Side-chain replacements in a minibinder for a PqqD family protein

The binder covers a surface made of an exposed strand edge, a neighbouring sheet face and a patch between helices, with acidic side chains scattered among nonpolar ones. This surface belongs to a PqqD family protein of the HPr-rel-A system from Pseudoduganella, and the sequence used may be one domain of it.

Target: MWQLMPGQSLRYHTWDNEVYVLYNDMSGDTHMLDAAAIEVLTALASGPRDATQLAQSLQLDAGLDSARQLAELLSELLRLALIHTTAC

Starting 94-residue minibinder: SLQELLANRLEMGIRLQEEGGKIFKVIITVNGIPYRYEFEIKGDTIKVRDLDTGEAEEKTKDEIVKVIRKKIPNVSERLLEKALDYIKEVYLSQ

Structure prediction before any mutation:
């Protein structure tokens, strides 16, 4: 199950709907993210989801390329400390 | 659609860390290669320090974009300009 870091809000700013500026509430870092990252974070704001639930709610096709691309994005967001996994 | 967004990810990321006052640590990543800078707001100019070489220059926003573009040929001038505008906004809002 993927979820936003506890206490992380989704207050972001954009000038062009291509690049988004997001504040990391835990680290104090500011990240410039693309629209794909913001879409995934927005979906997680309503509650924890695994990759399958994310793909379904975001209307991704069932292709292996889409699943790989989503997994890579989730790994990036994890490294930025914007999301975490609950292994329970 | 998220599928199209996933296929068209930006090749470049920018991570900003406010150090305090008018100083920001900025990491620009292009094709997995990080370039590290420290920006200090000095009124109409910005002092930029390359944290890997120690070289420092004090220039206007537009001049800094050109300096960084010469060092990082694949950097998006548009994204860099937005990052510098954001830094000034944060500074001015204090």
């Amino acid at each position: 199950m993927w979820q936003l870091m506890p206490g992380q809000s989704l207050r972001y700013h954009t000038w062009d709907n291509e690049v988004y500026v997001l504040y990391n509430d835990m680290s104090g870092d500011t990240h410039m993210l693309d629209a794909a990252a913001i879409e995934v974070l927005t979906a997680l704001a309503s509650g924890p989801r695994d990759a399958t639930q994310l793909a379904q709610s975001l209307q991704l096709d069932a292709g292996l390329d889409s699943a790989r691309q989503l997994a890579e994005l989730l790994s990036e967001l994890l490294r930025l400390a914007l999301i975490h996994t609950t292994a329970c | 659609s998220l599928q199209e967004l996933l296929a068209n990810r930006l090749e470049m990321g920018i991570r900003l860390q406010e150090e305090g006052g008018k100083i920001f640590k900025v990491i620009i990543t292009v094709n997995g290669i990080p370039y590290r800078y420290e920006f200090e707001i000095k009124g109409d100019t910005i002092k930029v320090r390359d944290l890997d070489t120690g070289e420092a220059e004090e220039k206007t926003k537009d001049e800094i974009v050109k300096v960084i573009r010469k060092k990082i040929p694949n950097v998006s001038e548009r994204l860099l300009e937005k990052a510098l505008d954001y830094i000034k906004e944060v500074y001015l809002s204090q």

All structures and outcomes here are computed predictions, and none has been checked by experiment. Each trial makes replacements in the binder and is compared with the incumbent, the best design so far.

In trial 1, variant L5R/L16Q is annotated as affinity-lowering in the prediction. Binder L5 rests against target A35 and A36, while L16 lies against target T30 and pairs with its backbone. Both nonpolar side chains become polar, which may suit these contacts poorly, but the variant has no reliable placement to show it. The starting design remains the incumbent.

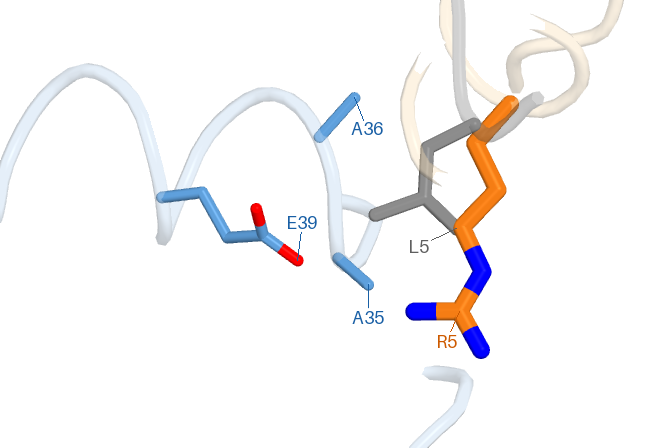
L5R near target A35, A36 and E39, with the old side chain gray, the new one orange and target residues blue. Here and below, any dashes link polar atoms that lie close in one sampled model; the text goes by what most predictions agree on, which may be fewer bonds.

In trial 2, the likely effect of L10A is that binding gets weaker. Binder L10 touches target D34 and hydrogen-bonds to it through the backbone. Alanine could still make that bond, so lost side-chain bulk is the more plausible cause, although the new pose is uncertain. The replacement is dropped.

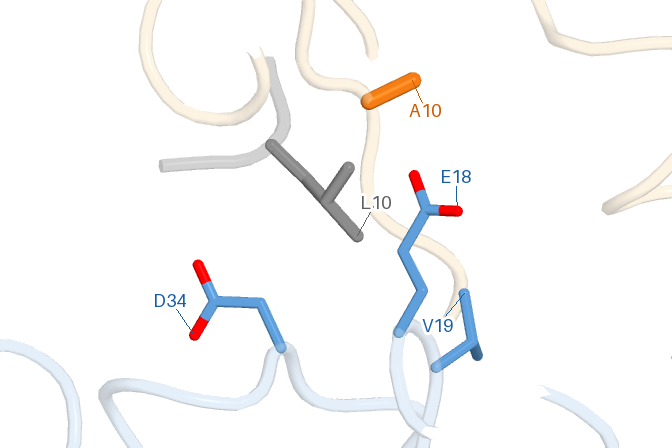
L10A laid onto the earlier pose, with target E18, V19 and D34.

In trial 3, our model suggests that L2R/Q3V greatly hinders recognition of the target. Binder L2 sits among target A36, E39, V40, L58 and L60, and Q3 hydrogen-bonds to target D61. Arginine brings a long, charged chain to a mostly nonpolar site, and valine cannot form side-chain hydrogen bonds. Either could matter, and no trustworthy pose emerges. Neither is kept.

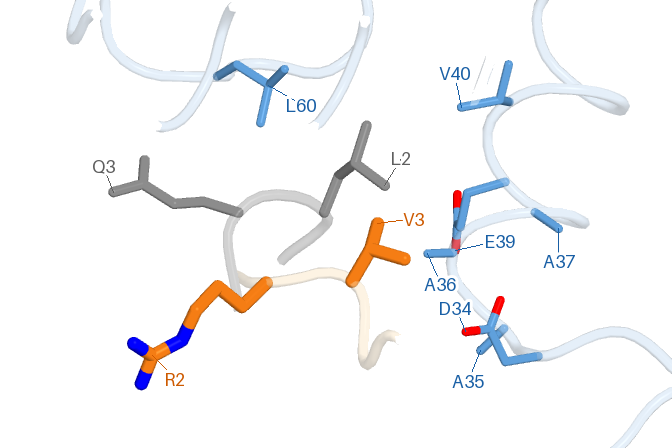
L2R and Q3V laid onto the earlier pose, with target residues including A36, E39, V40 and L60.

In trial 4, when L2T and R78Y are introduced into the incumbent, predicted binding is improved. The smaller threonine at binder position 2 keeps target E39, L58 and L60 but gives up A36 and V40. At position 78, salt bridges to target D16 and E18 give way to a tyrosine that hydrogen-bonds to D16 and leans on V19, perhaps suiting a site that is both polar and greasy. Elsewhere, binder R9 gains contact with target A36 and L73, while Q3 and K82 each lose a polar link. The credit cannot be divided, and the pair becomes the incumbent.

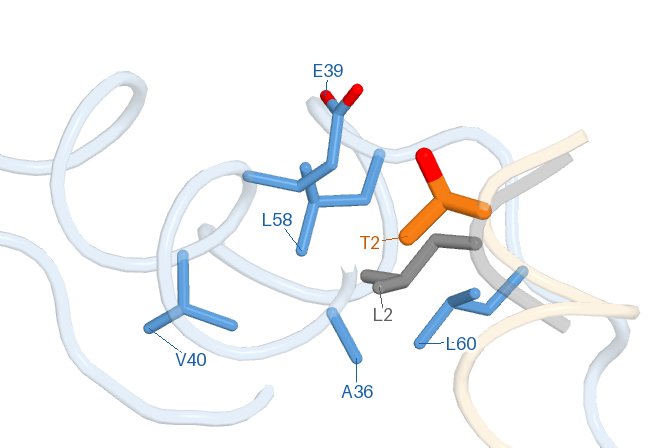
L2T with target A36, E39, V40, L58 and L60.

In trial 5, Q17M/K82G likely makes the binder a looser one than the incumbent. Methionine at binder position 17 firms up a faint contact with target D29. K82 only grazes target W15, D16 and M32, and glycine is similarly marginal. The contacts do not explain the loss, though glycine may destabilize the binder's third helix. Both are dropped.

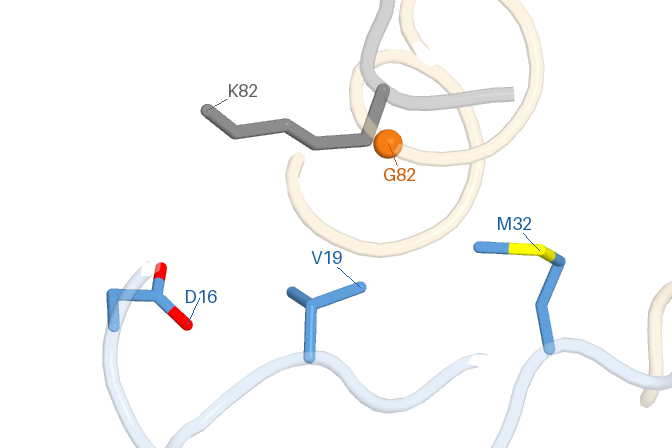
K82G with target D16, V19 and M32.

In trial 6, variant R9Y/Y86S is annotated as strongly affinity-lowering in the prediction. Binder R9 forms salt bridges with target D34 and E76, and Y86 covers target W15, V21 and T30. The replacements remove a complementary charge and a broad ring together, and the model cannot place the variant with confidence. The incumbent stands.

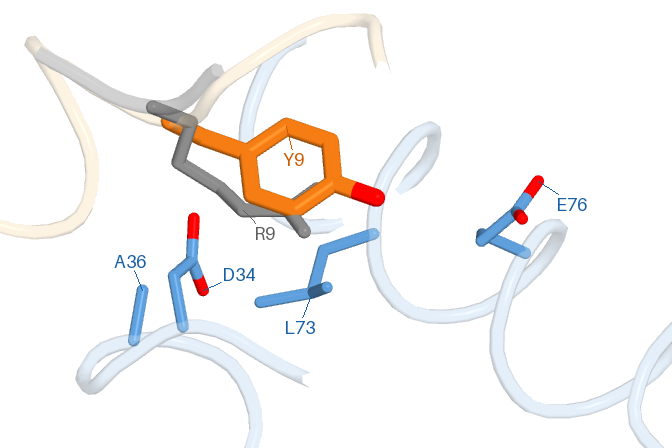
R9Y with target D34, A36, L73 and E76.

In trial 7, the likely effect of I14T/Y78W is that binding gets much weaker. Binder I14 pairs with the backbone of target M32 and rests against that residue, while Y78 engages target D16 and V19. Threonine offers less nonpolar surface, and tryptophan is bulkier than tyrosine and lacks its hydroxyl. Without a dependable pose these remain only possible causes, and the pair is discarded.

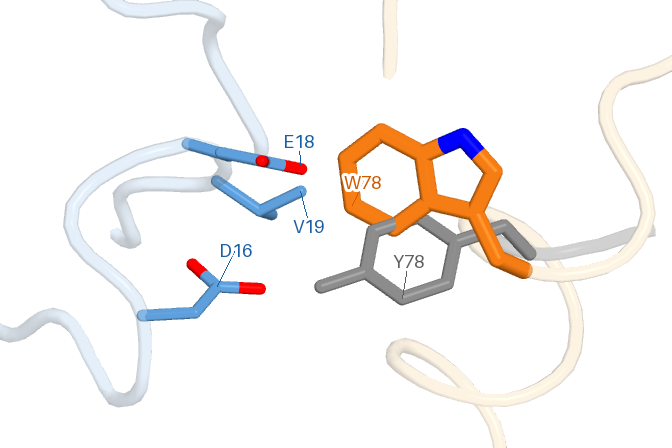
Y78W laid onto the earlier pose, with target D16, E18 and V19.

In trial 8, our model suggests that L6Y/A83W severely hinders recognition of the target. Binder L6 fits against target L60, Q69 and L73, and A83 against target M32. Large rings may crowd either site, though the complex is too uncertain to locate a clash. Neither is retained.

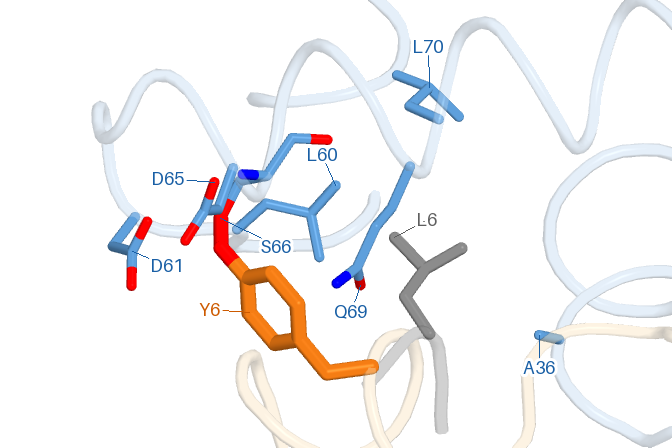
L6Y with target residues including L60, S66, Q69 and L70.

In trial 9, when E11T and G13K are introduced, modelled binding is improved. Neither original binder residue has a steady target contact, and T11 has none either. K13 reaches target E76 and forms a salt bridge, while binder T2 gains a hydrogen bond to target E39 and R9 loses touch with target A36. Trading an acid for a neutral residue and adding a base plausibly suits this acidic surface, though neither change is tested alone. Both join the incumbent.

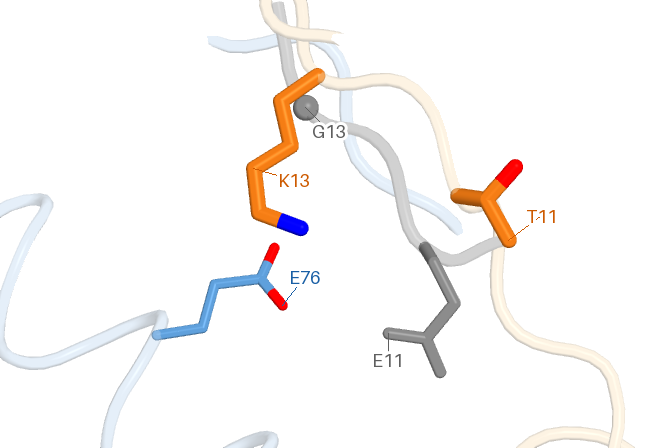
G13K and E11T with target E76.

In trial 10, T2E/Q3E likely makes the binder far looser than the incumbent. Binder T2 hydrogen-bonds to target E39 and touches L58 and L60, whereas E2 holds no lasting contact. Q3 hydrogen-bonds to target S66 and the D61 backbone, whereas E3 puts its negative charge near D61. Binder L6 also loses target L73. Repulsion may be displacing the first helix, and the pair is dropped.

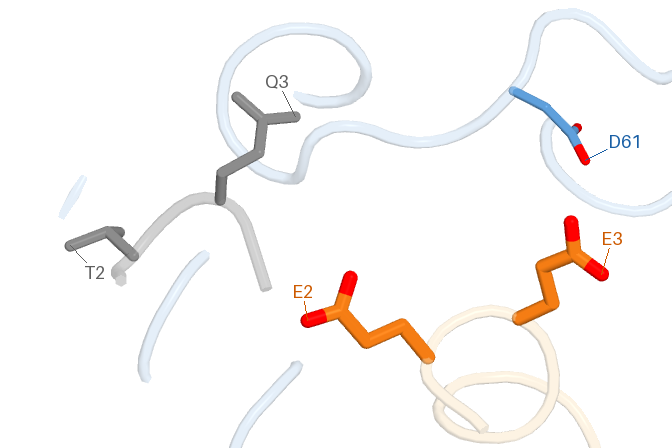
T2E and Q3E with target D61, the old binder laid onto the new pose.

In trial 11, variant L6I is annotated as affinity-lowering in the prediction. Isoleucine at binder position 6 keeps target L60 and Q69 but no longer reaches L73. The two side chains are the same size, so shape is the probable cause: isoleucine branches closer to the backbone. Leucine stays.

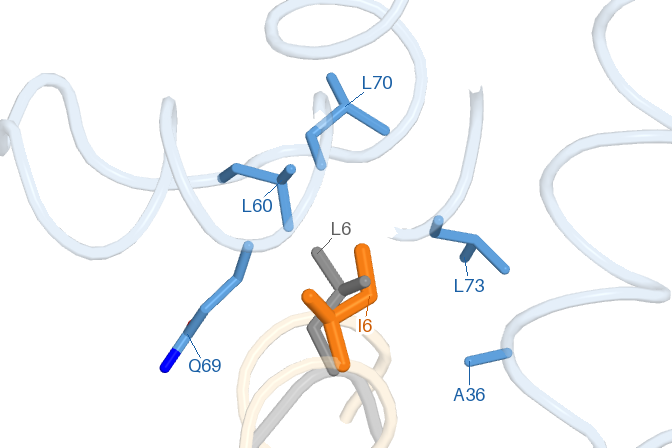
L6I with target A36, L60, Q69, L70 and L73.

In trial 12, the likely effect of K82Q/Y86R is that binding gets much weaker. Binder K82 now lies against target W15, which glutamine merely brushes. Y86 covers target W15, V21 and T30, whereas arginine only skims Y23 and T30. The third helix appears to lose much of its nonpolar footing on the sheet, and the incumbent is unchanged.

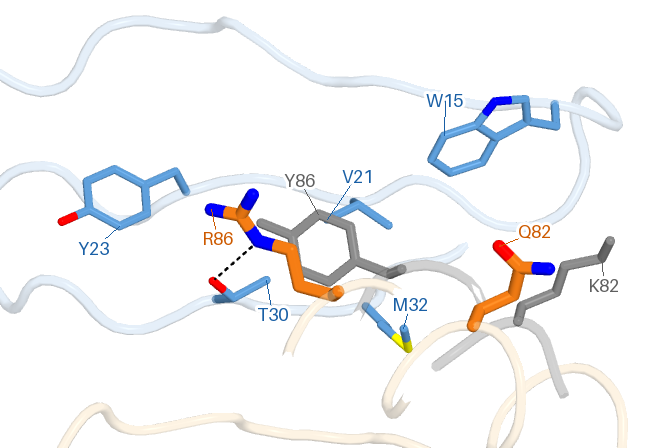
Y86R and K82Q with target W15, V21, Y23, T30 and M32.

In trial 13, our model suggests that L10P/E89K hinders recognition of the target. Proline at binder position 10 still touches target D34 but loses the backbone hydrogen bond, consistent with its lack of an amide hydrogen. Position 89 stays at the fringe of target H13 and W15 with either charge. The proline is thus the likelier cause, and neither replacement is kept.

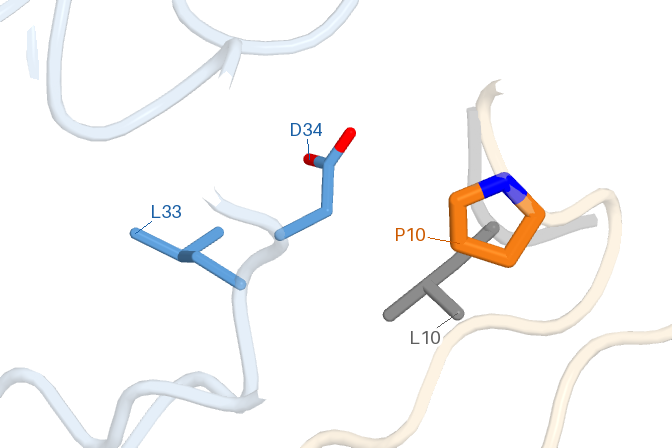
L10P with target L33 and D34.

In trial 14, when I14L and E89D are introduced, predicted binding is left essentially unchanged. Leucine at binder position 14 still touches target M32 and adds T30, to which its backbone pairing shifts. D89 loses only faint contacts with target H13 and W15. The strand seems to tolerate either alignment, and the incumbent is retained.

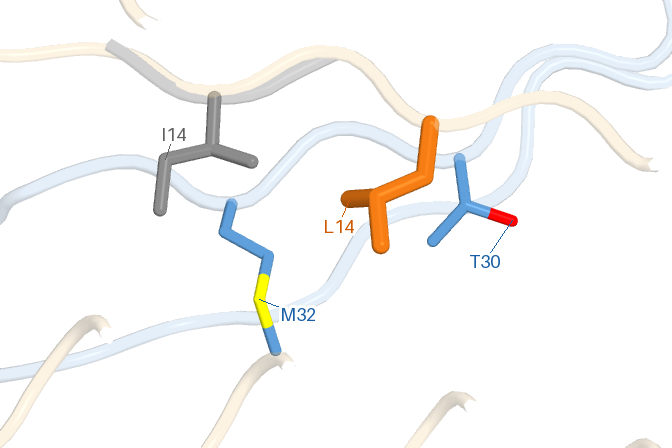
I14L with target T30 and M32, the old binder laid onto the new pose.

In trial 15, R9L likely makes the binder far looser than the incumbent. Binder R9 bridges target D34 and E76 while lying against L73. Leucine cannot form salt bridges, and the variant finds no convincing pose. This isolated replacement suggests that the position needs arginine's charge and reach, in keeping with trial 6. Arginine stays.

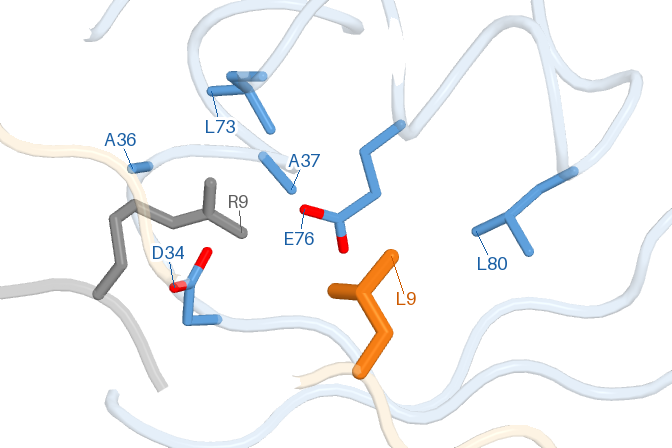
R9L laid onto the earlier pose, with target residues including D34, L73 and E76.

In trial 16, variant L79F is annotated as strongly affinity-enhancing in the prediction. Binder L79 touches only target V19, whereas phenylalanine also reaches M32, L33 and D34, and binder K82 gains contact with V19. The ring probably fills space that leucine leaves open. F79 is carried into the new incumbent, whose contacts shift elsewhere too: binder M12 now pairs with target M32, and K13 lies against target D29, H31 and L80.

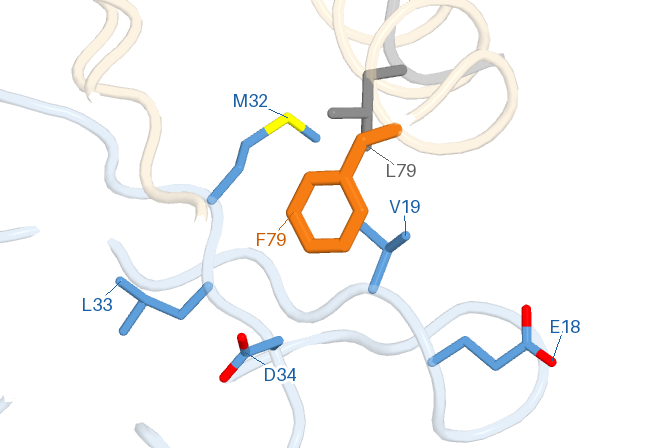
L79F with target E18, V19, M32, L33 and D34.

In trial 17, the likely effect of K13Y/T29K is that binding gets much weaker. Tyrosine at binder position 13 hydrogen-bonds to target D29 but abandons H31 and L80. Binder T29 touches target E76, and lysine there adds a salt bridge but also approaches the positive target R79. Binder T11 loses its contacts with target E76 and L80. These costs apparently outweigh the new polar bonds, and both replacements are dropped.

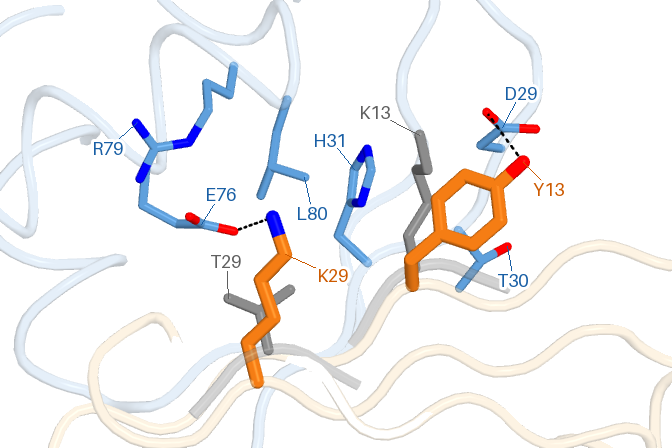
K13Y and T29K with target D29, T30, H31, E76, R79 and L80.

In trial 18, our model suggests that Q3F/Y78F hinders recognition of the target. Binder position 3 trades hydrogen bonds to target D61 and S66 for contact with L58, L60 and L70, while binder T2, L5 and L6 each lose some packing. F78 keeps target E18 and V19 and adds W15, but has no hydroxyl for D16. The added nonpolar contact seems not to repay these losses, and the incumbent stands.

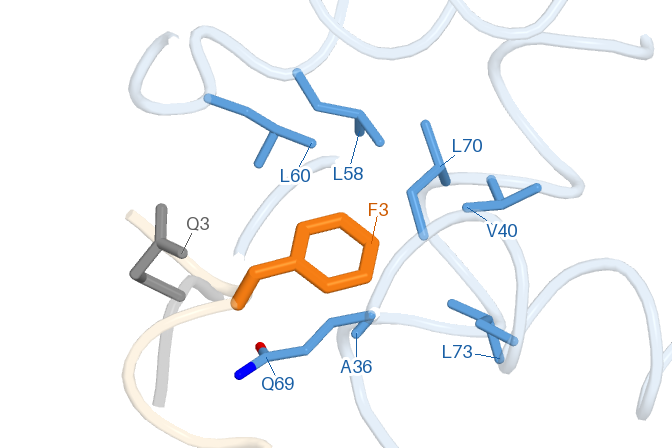
Q3F with target residues including L58, L60 and L70.

In trial 19, when M12S is introduced, predicted binding is greatly weakened. Serine at binder position 12 preserves the backbone pairing with target M32. Binder R15 loses its hydrogen bond to the target S27 backbone, and the first helix gains some contacts and loses others. These shifts do not readily explain so large a drop; methionine may help support the binder's own fold. It stays.

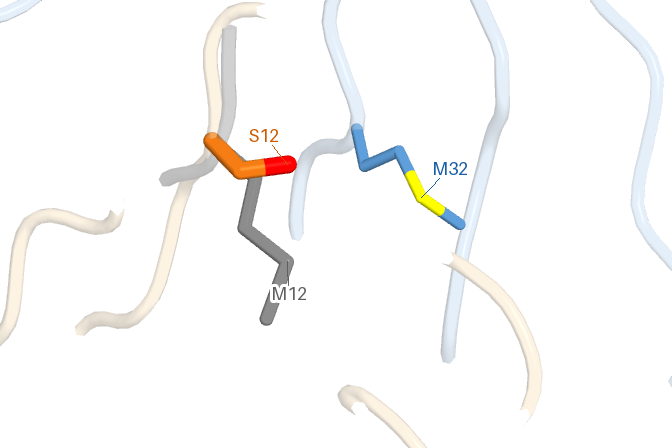
M12S with target M32.

The best design overall is the incumbent from trial 16, carrying L2T, E11T, G13K, R78Y and L79F. It has a confidently modelled interface and is predicted to bind far better than the start.

Final design: STQELLANRLTMKIRLQEEGGKIFKVIITVNGIPYRYEFEIKGDTIKVRDLDTGEAEEKTKDEIVKVIRKKIPNVSEYFLEKALDYIKEVYLSQ

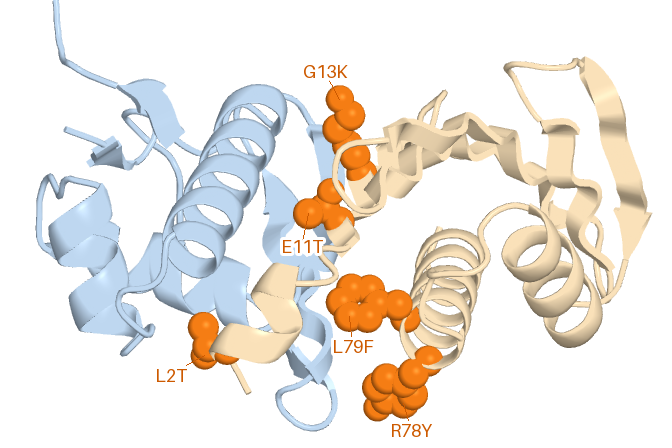
The final complex, with the target pale blue, the binder pale orange and side chains that differ from the start as orange spheres.

For this target, the predictions favor a binder strand paired with the backbone of target T30 and M32, with helices on either side. On the strand they favor methionine at binder position 12 and isoleucine or leucine at 14, with T11 hydrogen-bonded to target E76, K13 against target D29, H31 and L80, and R15 bridging to D29. Just before the strand, they favor leucine at 10 and arginine at 9, which finally pairs with target E72.

In the first helix they favor neutral hydrogen-bonding side chains at binder positions 2 and 3, facing target E39, D61 and S66, and leucines at 5 and 6 against target A36, L60 and L73. In the third helix they favor aromatics on the sheet: most clearly F79 over target V19 and M32, along with Y78 beside target D16 and Y86 over target V21 and T30. K82 lies between them against target W15.

The predictions disfavor removing R9, shrinking L10 or M12, and substituting isoleucine at 6. Less certainly, because these changes come in pairs, they disfavor acids at binder positions 2 and 3, large rings at 6 and 83, proline at 10, loss of the ring at 86, and a positive charge close to target R79.